# Antibody mutations against a Chromobacteriaceae GGDEF domain

An aspartate on one of the target's helices sat beneath the light-chain loops of the starting antibody, a charged residue with leucines and an isoleucine close by. The target was a GGDEF domain-containing protein from Chromobacteriaceae, and the binder was an antibody Fv. All structures here were modelled, and every statement about binding is a prediction drawn from those models, not a measurement.

Target sequence: MRSSDSRRQRESQLFHLANHDRLTGLANRNLFYDRLQHAITRLDRSGKRLGLLFLDLDRFKPVNDTYGHVVGDRVLQLIAARIRDVIRNEDTVARIGGDEFVILMEDIESNREADKVAARLKQAIQMPYQVDQHRVLVGVSIGIAYYPEDGLLIDELLAVADRKMYGNKQSPSRHSEIVD

Starting antibody: VH: QVQLVQSGAEVKKPGASVKVSCKASGYTFTGYLISWVRQAPGQGIEWMGWIDPANGVANYAQKVQGRVTMTTDRSTSTAYMDLRSLRSDDTAVYYCARVPINYYNPTDPDYYRQVWGQGTTVTVSS VL: DVVMTQSPLSLPVTLGQPASISCRSSQSLLAVFGNILLNWFQQRPGQSPRRLIYKASTRESGVPDRFSGSGSGTDFTLKISRVEAEDVGFYYCMQDLLSPVTFGGGTKVEIK

Co-folded model of the target and the binder:
């Protein structure tokens, strides 16, 4: 019964497991970096741009501490769904840590396009979540790096976005809240 | 064969300018950054900046910001570094180098290989 | 700026014996996705610099396997397992995680 179709399905499943976050179904860190490398390599770089968005959920640990990890995990799944609703099909979103997400916007015409998406992401992510009888609020800090203005190397671009995210996280902002 | 060939030695007076050329061959010029560094006599290596030939965007080290302009000519596959308002402490060997833009192409080991020019000695003396 | 500090500044070596050069960065060179952006260069007398190691431990194509790099965070080491006469010259560490790109002050390797 082991056919070439069964082998291909098993190989496809293993690829998916190796490259995706099990909780949210988003790309994992490895797939994201692969997508970013291909995006930069594909650019003719004449007039084309990339946007990198780093997202960190503000103080998400209290949600888990108060409601347990089942509720917290459901909130993360809902966050992932809202992110996918805001971004384009050609954009890549990955979950790279417990409360960290990263977005690659390819082939954008201007840096303003990335700014608009970041604003929409912040607005969408910070809307209340209803999980069972709980209404949960989650804050988010977002940092943006722009190719080519913020660097010409992939790892520098990622470092700039991360640093901007931490700078925004330290500003007065709405924090994650527990609301019944 | 990938090669970077730089222009010849220059002797300049303080206050003058120097323009060093770096002619590339053996690869797609717009596919890599060109980095510029310098090394004063008996000293270590100091990064001056880099330029992307595909779009002309340059990043400069703060120490030389305002005095340096990096440009490229895609038709001749040549990079240029123009350093103005020369001072005696600009005396150095200037190098260009080819630098890859990413670290995620494991199927082509030559993609990550750095290649350096032979160096251009610039002497600034009164 | 990321400060790169090398030691020793001068390293007299005996042919066939191991040698070790240290480099310390003023901040972590670990990139967001796990690359460690530390490089080692060799400059033989009268020659241009040549990269030996990138990403802390990956040898450049064509570099002999007697050269190895290790370390993470802020502390890094270049090792030569058996020094040969052609290894004489200056060695530099360099970080390219954050602009400006910065080099260590160098280590002169010479035969005793």
């Amino acid at each position: 019964m082991r056919s070439s179709d069964s082998r291909r399905q098993r190989e496809s499943q293993l690829f998916h497991l190796a490259n995706h976050d099990r909780l949210t179904g988003l790309a994992n860190r490895n797939l994201f970096y692969d997508r970013l490398q291909h995006a930069i390599t594909r650019l003719d770089r004449s007039g084309k741009r990339l946007g990198l968005l780093f997202l960190d959920l503000d103080r998400f640990k209290p949600v888990n501490d108060t409601y347990g990890h089942v509720v917290g995990d459901r909130v993360l799944q809902l966050i992932a769904a809202r992110i996918r609703d805001v971004i384009r099909n050609e954009d890549t979103v990955a979950r790279i840590g417990g409360d960290e997400f990263v977005i690659l916007m390819e082939d954008i015409e201007s840096n303003r396009e990335a700014d608009k998406v970041a604003a929409r992401l912040k607005q969408a992510i910070q809307m209340p979540y209803q999980v069972d009888q709980h209404r949960v609020l989650v804050g988010v800090s977002i940092g943006i790096a722009y190719y080519p203005e913020d660097g010409l190397l992939i790892d520098e671009l990622l470092a700039v976005a991360d640093r901007k995210m931490y700078g925004n996280k330290q500003s007065p902002s709405r924090h994650s809240e527990i609301v019944d | 064969q990938v090669q970077l060939v730089q222009s010849g030695a220059e002797v300049k007076k303080p206050g003058a300018s120097v323009k060093v050329s770096c002619k590339a061959s053996g690869y797609t010029f717009t596919g890599y950054l060109i980095s510029w560094v310098r090394q004063a006599p008996g000293q270590g290596i100091e990064w001056m900046g880099w330029i992307d030939p595909a779009n002309g965007v340059a990043n400069y080290a703060q120490k030389v910001q305002g005095r340096v302009t990096m440009t490229t000519d895609r038709s001749t596959s040549t990079a240029y570094m123009d350093l103005r308002s020369l001072r005696s402490d600009d005396t150095a060997v200037y190098y260009c180098a080819r630098v890859p833009i990413n670290y995620y192409n494991p199927t082509d080991p030559d993609y990550y290989r750095q290649v350096w020019g032979q160096g251009t000695t610039v002497t600034v003396s009164s | 700026d990321v400060v790169m500090t090398q030691s020793p500044l001068s390293l007299p070596v005996t042919l066939g014996q191991p040698a070790s050069i240290s480099c310390r960065s003023s901040q972590s060179l670990l990139a967001v996705f796990g690359n460690i952006l530390l490089n080692w260069f060799q400059q033989r007398p009268g020659q241009s610099p040549r990269r030996l190691i990138y990403k802390a431990s990956t040898r450049e194509s064509g570099v002999p396997d007697r050269f190895s790099g290790s370390g993470s965070g802020t502390d890094f080491t270049l090792k030569i397992s058996r020094v040969e006469a052609e290894d004489v010259g200056f060695y530099y560490c360099m970080q390219d995680l954050l602009s400006p790109v910065t080099f260590g002050g160098g280590t002169k390797v010479e035969i005793k």

Numbering runs sequentially along each chain, without any antibody scheme. Antibody residues are labelled VH or VL, and residues with no chain label belong to the target.

The aspartate was Asp155, and VL Ala31, Asn35 and Leu37 met it at the start. Nearby, VL Val32 and Phe33 reached a patch around Phe54, Ile96 and Leu158. VH Leu33 and Trp50 covered the loop residues Leu152 and Leu153, while CDR-H3 lay along the helix bearing Tyr33, Gln37 and Ile40. In each round, a script mutated the working design, meaning the best one so far.

## Round 1: VH Ala54Asn

VH Ala54Asn, in CDR-H2, was predicted to be helpful and was carried forward. The alanine had only grazed the loop at Asp44, Arg45 and Ser46, whereas the asparagine hydrogen-bonded to the backbone of Thr41 and Leu43. Where a helix ends, backbone groups are often left free, and an amide probably suited them better than a methyl group. Elsewhere, VH Asn59 gained contact with Leu152 and VH Asn102 with Tyr33, although VH Ile101 lost its backbone hydrogen bond to Ile154.

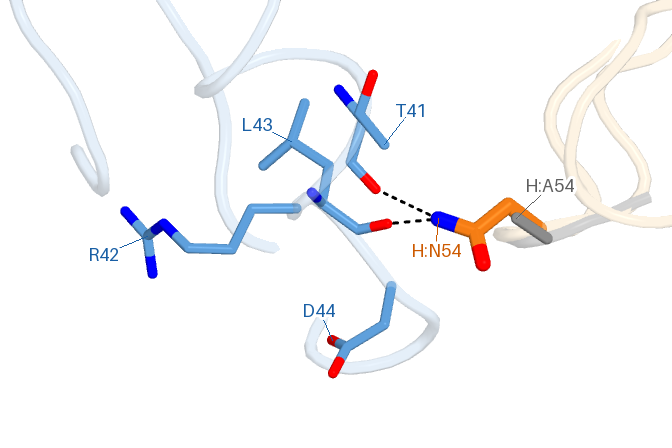
VH Ala54Asn beside Thr41, Arg42, Leu43 and Asp44, with the old binder laid onto the new pose, the old side chain gray, the new one orange and target residues blue. Throughout, dashed lines are the polar contacts of just the one model drawn; only those that persist from model to model count as bonds in the text.

## Round 2: VL Leu97His

With VL Leu97His, in CDR-L3, computed binding went down sharply, so leucine stayed. It had rested against Asp155 and Ala159. The variant could not be placed reliably on the target, leaving no new contacts to examine. A rigid, polar ring may have fitted poorly against this stretch of helix.

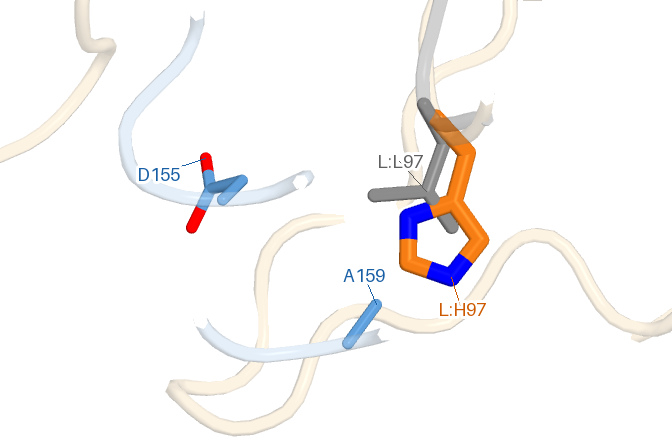
VL Leu97His with target Asp155 and Ala159.

## Round 3: VH Tyr103Ser

The design carrying VH Tyr103Ser, in CDR-H3, was predicted to bind more tightly and became the working design. The tyrosine had hardly reached Tyr33. Serine hydrogen-bonded to both Tyr33 and Asp155, through its backbone as well as its side chain. VH Tyr104 gave up its contacts with Asp155, while VH Ile101 regained its backbone bond to Ile154 and packed against Gln37. The smaller residue probably let the loop settle close enough to bridge the two helices.

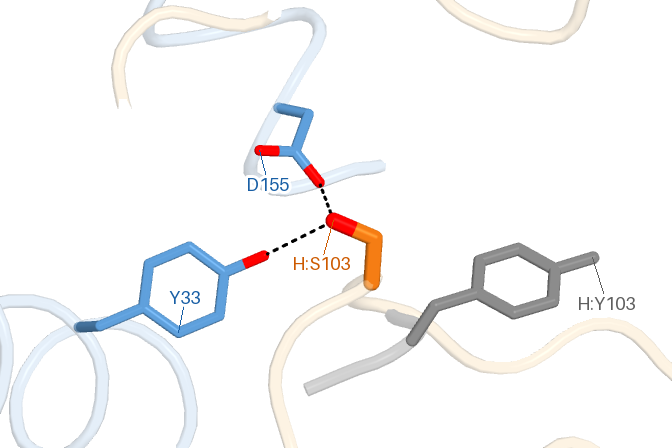
VH Tyr103Ser with target Tyr33 and Asp155.

## Round 4: VH Asn102Gly and VL Ser99Thr

Computed binding went up with VH Asn102Gly and VL Ser99Thr, and both were kept. The asparagine had packed against Tyr33 and Ile154 and hydrogen-bonded to Gln37, but glycine made only glancing contact. In CDR-L3, threonine preserved the serine's hydrogen bonds to Glu156 and added packing against it. VH Ile101 also gained packing on Ile154, and VH Val57 on Leu152. Glycine may have given CDR-H3 room to adjust, though the gain could not be assigned to either mutation.

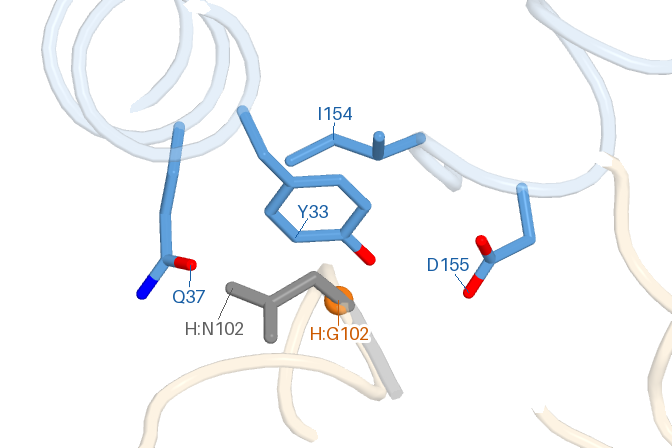
VH Asn102Gly with target Tyr33, Gln37, Ile154 and Asp155.

## Round 5: VH Val57Glu, VH Ile101Met and VL Phe33Ala

Together, VH Val57Glu, VH Ile101Met and VL Phe33Ala were predicted to be very harmful and were discarded. No dependable model of the complex emerged. VH Val57 had lain against Pro148 and Leu152, VH Ile101 against Gln37, Ile40 and Ile154, and VL Phe33 against Arg29, Phe32, Tyr33, Ile96 and Leu158. Removing that ring, putting a charge on a nonpolar surface or making the side chain at VH 101 more flexible could each have contributed.

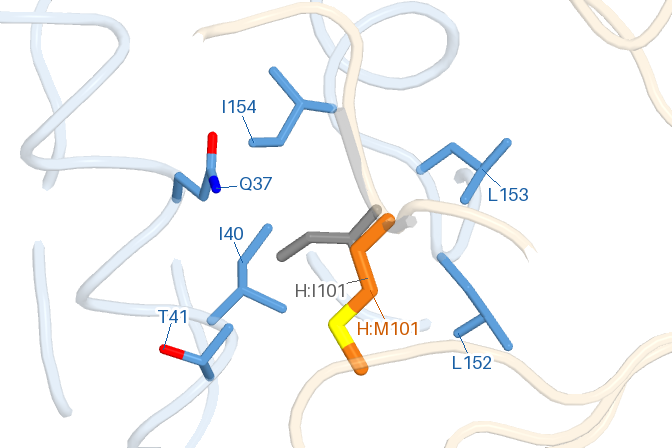
VH Ile101Met near Gln37, Ile40, Thr41 and Leu152 to Ile154, with the variant laid onto the earlier design's pose.

## Round 6: VH Asp52Asn, VL Leu29Val and VL Thr58Ile

The combination of VH Asp52Asn, VL Leu29Val and VL Thr58Ile was predicted to bind more tightly, and all three entered the working design. At VH 52, asparagine retained the aspartate's hydrogen bond to Tyr147 and added one to the backbone of Ile40. An amide can donate to a backbone carbonyl, which a charged carboxylate cannot. VH Asn54 also packed against Thr41, while VH Val57 left Leu152.

Neither VL position touched the target consistently, before or after. That made VH Asn52 the likeliest contributor, but it was not tested alone.

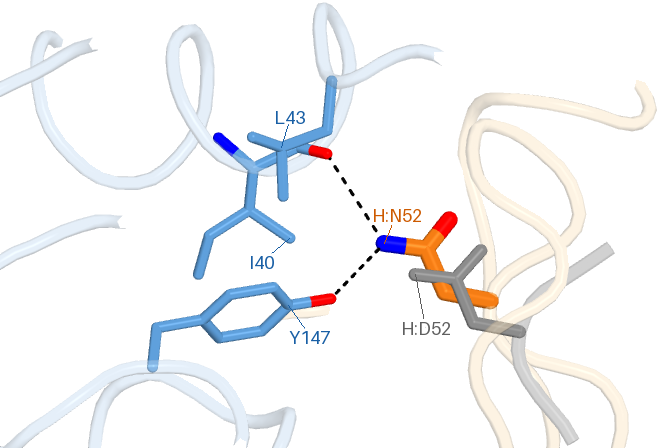
VH Asp52Asn with target Ile40, Leu43 and Tyr147.

## Round 7: VL Ala31Val

VL Ala31Val, in CDR-L1, was predicted to be harmful and was dropped. Valine kept the alanine's contact with Asp155 and also reached Leu158, and the backbone of VL Ser28 gained a hydrogen bond to Arg163. These added contacts did not explain the decline. One possibility is that a branched side chain crowded the loop against the helix.

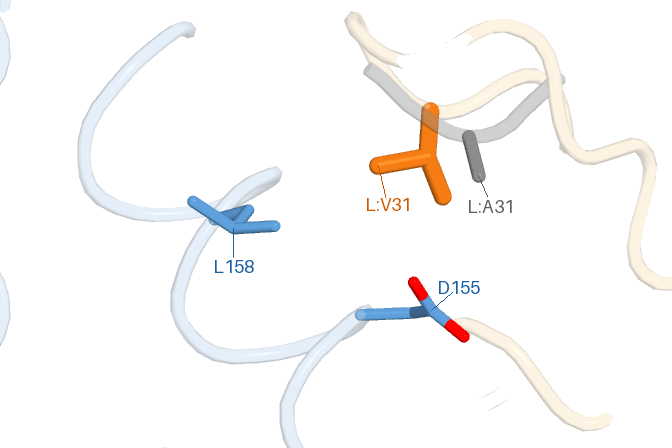
VL Ala31Val with target Asp155 and Leu158.

## Round 8: VH Trp50Met and VH Val57Leu

Computed binding barely moved with VH Trp50Met and VH Val57Leu, and the working design was unchanged. Methionine covered Leu152 and Leu153 as tryptophan had, and leucine extended the valine's contact from Pro148 to Tyr147. VH Asn54 gained a bond to the Leu43 backbone, but VH Val99 lost contact with Leu153. This surface seemed to accept different nonpolar shapes, although opposing effects may have cancelled.

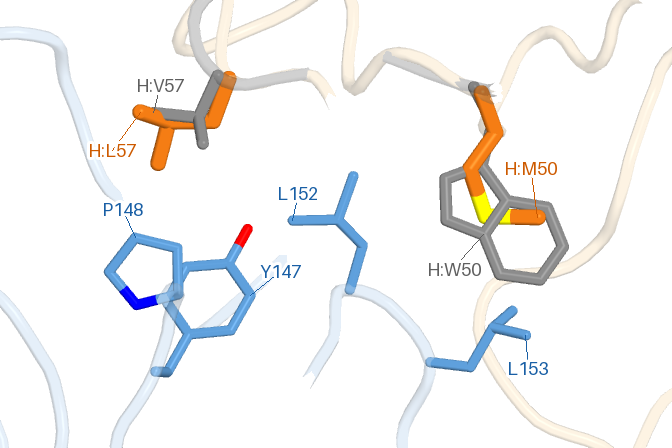
VH Trp50Met and Val57Leu with target Tyr147, Pro148, Leu152 and Leu153.

## Round 9: VH Ala58Pro

VH Ala58Pro was predicted to be harmless but brought no gain, so it was not adopted. Both residues merely brushed Leu152. This peripheral CDR-H2 position apparently tolerated a more constrained backbone.

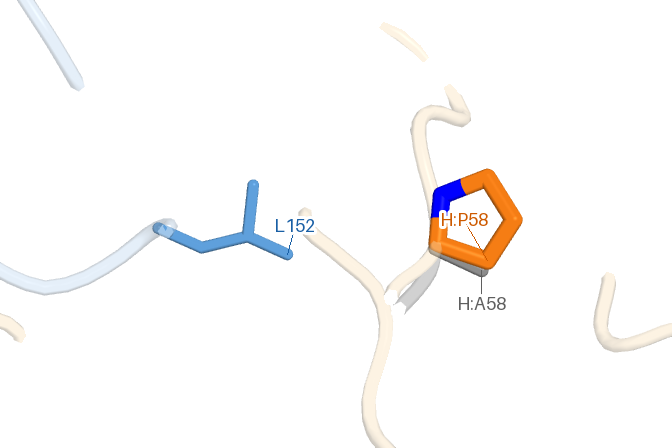
VH Ala58Pro with target Leu152.

## Round 10: VL Thr99Pro

The VL Thr99Pro variant was predicted to bind more weakly, and threonine was retained. Proline still packed against Glu156, but both the backbone and side-chain hydrogen bonds to it disappeared. Proline has neither a backbone NH nor a polar side chain to offer a carboxylate, which probably explains the loss. New packing of VH Val57 on Leu152 and VL Phe33 on Phe32 did not compensate.

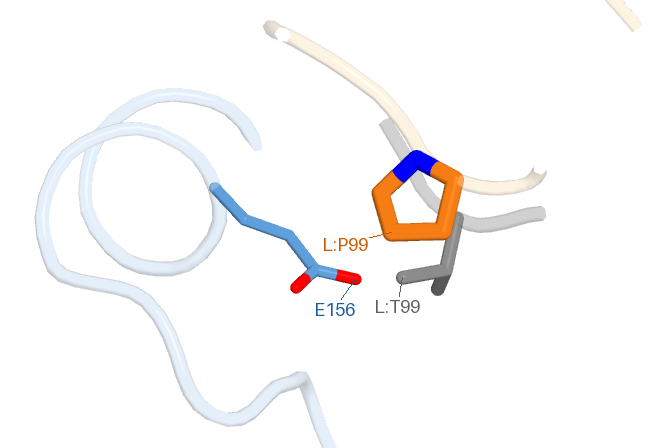
VL Thr99Pro with target Glu156.

## Round 11: VL Thr99His

VL Thr99His left computed binding about level and was not carried forward. Histidine reproduced the threonine's hydrogen bonds and packing with Glu156. VL Leu98 also touched Glu156, and VL Ser28 bonded to Arg163, without evident benefit. Taken with the proline result, this suggested that donating hydrogen bonds mattered more here than side-chain size.

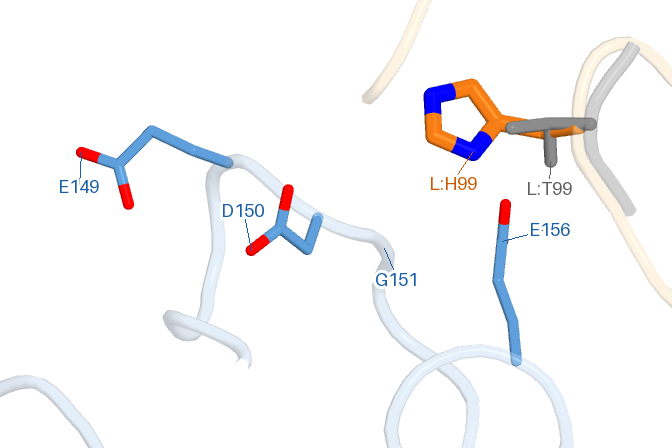
VL Thr99His with target Glu149, Asp150, Gly151 and Glu156.

## Round 12: VH Ile101Leu, VH Tyr104Asp and VL Val32Ile

As a set, VH Ile101Leu, VH Tyr104Asp and VL Val32Ile were predicted to be harmless, and the working design stood. Leucine held the backbone bond to Ile154 and the packing on Gln37 and Ile40, but no longer packed on Thr41 or Ile154. Aspartate stayed in contact with Tyr33 and traded the tyrosine's contacts with Arg29 and Asn30 for a salt bridge to Arg29. VL Ile32 added Ala159 to the valine's partners, and new hydrogen bonds linked VH Asn105 to Gln37 and the VL Phe33 backbone to Arg29. Gains and losses may have balanced.

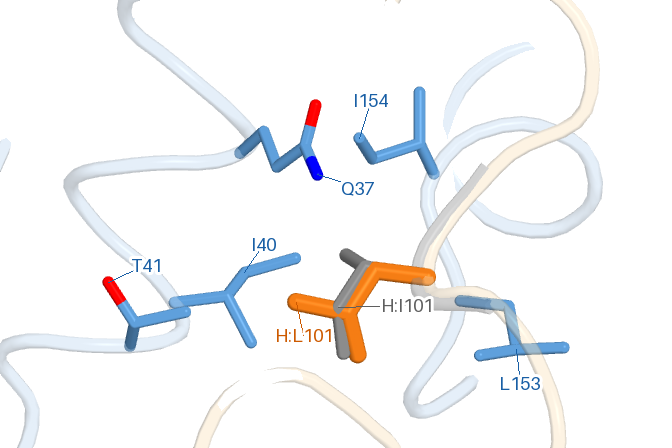
VH Ile101Leu with target Gln37, Ile40, Thr41, Leu153 and Ile154.

## Round 13: VH Gly56Ile

Computed binding was essentially unchanged by VH Gly56Ile, so glycine remained. Isoleucine packed against Arg45, which glycine had scarcely touched. Covering a flexible, charged side chain at the edge of the site probably offered little.

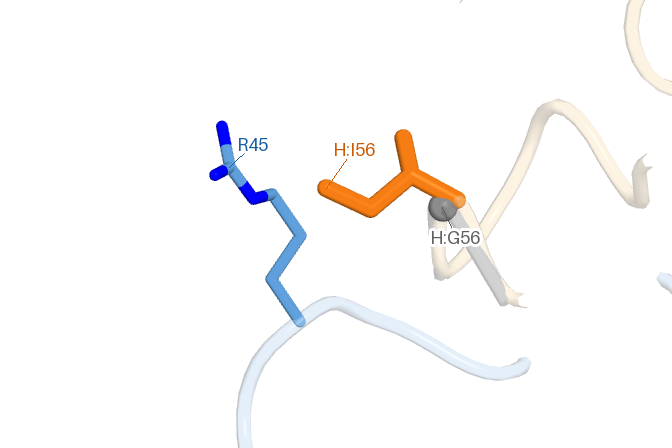
VH Gly56Ile with target Arg45.

## Round 14: VH Asn52Asp, VH Asn54Ala and VH Gly102Asn

VH Asn52Asp, Asn54Ala and Gly102Asn restored the starting residues and were predicted to be very harmful, so none was kept. VH Asp52 still bonded to Tyr147, but CDR-H2 lost its hydrogen bonds to the backbone of Ile40 and Thr41. VH Asn102 recovered its contacts with Tyr33, Gln37 and Ile154. Meanwhile, VH Ser103 lost its backbone bonds to Tyr33 and Asp155, and the packing of VH Ile101 shifted from Ile154 to Leu153. The result agreed with the earlier rounds, though it did not separate the three effects.

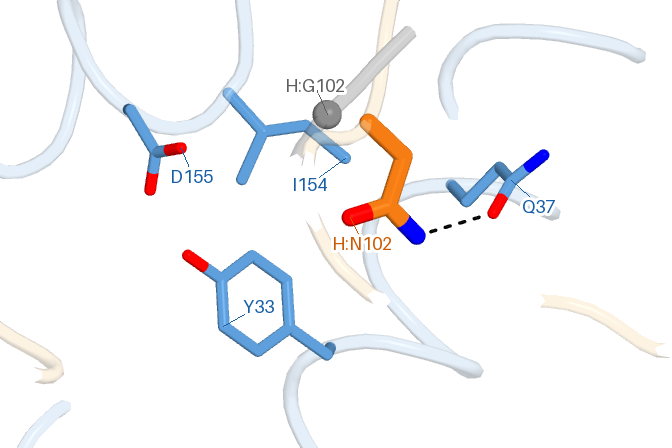
VH Gly102Asn with target Tyr33, Gln37, Ile154 and Asp155.

## Round 15: VH Ile101Ser and VL Leu97Val

With VH Ile101Ser and VL Leu97Val, the antibody was predicted to bind far more weakly, and both were rejected. Serine kept the backbone bond to Ile154 but lost all the isoleucine's packing. Valine only skimmed Asp155, where leucine had rested. Packing also disappeared between VH Asn54 and Thr41, VH Val99 and Leu153, and VH Tyr104 and Arg29. Either shortened side chain, or both, may have loosened the interface.

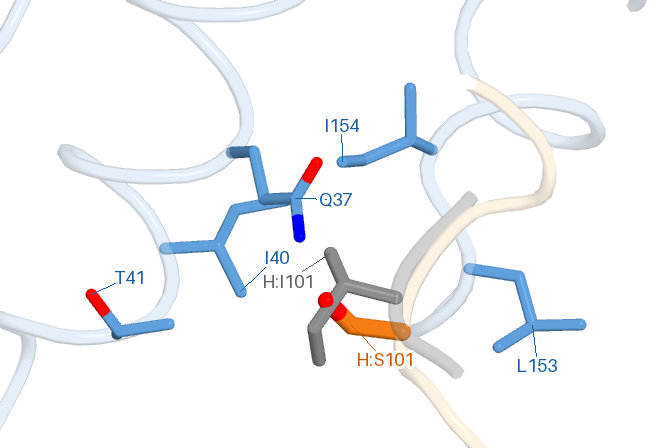
VH Ile101Ser with target Gln37, Ile40, Thr41, Leu153 and Ile154.

## The final design and what the target wants

The best design overall came from round 6. It carried VH Asp52Asn, Ala54Asn, Asn102Gly and Tyr103Ser, with VL Leu29Val, Thr58Ile and Ser99Thr. It had a confidently modelled interface and was predicted to bind far more tightly than the starting antibody.

Final antibody: VH: QVQLVQSGAEVKKPGASVKVSCKASGYTFTGYLISWVRQAPGQGIEWMGWINPNNGVANYAQKVQGRVTMTTDRSTSTAYMDLRSLRSDDTAVYYCARVPIGSYNPTDPDYYRQVWGQGTTVTVSS VL: DVVMTQSPLSLPVTLGQPASISCRSSQSVLAVFGNILLNWFQQRPGQSPRRLIYKASIRESGVPDRFSGSGSGTDFTLKISRVEAEDVGFYYCMQDLLTPVTFGGGTKVEIK

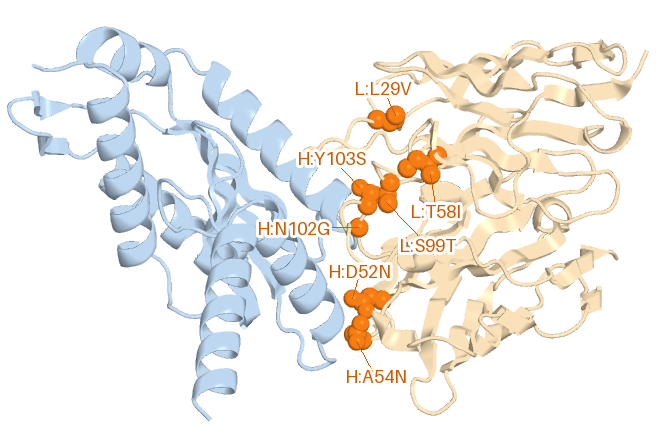
The final complex, with the target pale blue, the binder pale orange and side chains that differ from the start shown as orange spheres.

The predictions favored well-placed hydrogen-bond donors. These were asparagine at VH 54, and probably VH 52, for the backbone around Ile40 and Thr41, and serine at VH 103 between Tyr33 and Asp155, with glycine beside it. Glu156 was served about equally by threonine or histidine at VL 99.

They also favored keeping the nonpolar contacts: isoleucine or perhaps leucine at VH 101 against Ile40, leucine at VL 97 against Asp155, and a large hydrophobic residue at VH 50 over Leu152 and Leu153. VL Phe33 appeared worth preserving against Ile96 and Leu158, although it was never changed alone.

The models disfavored histidine at VL 97, valine at VL 31, proline at VL 99 and the combinations that cut back side chains at VH 101, VL 33 or VL 97. Extra contact at the rim, as with Arg45, brought no predicted gain.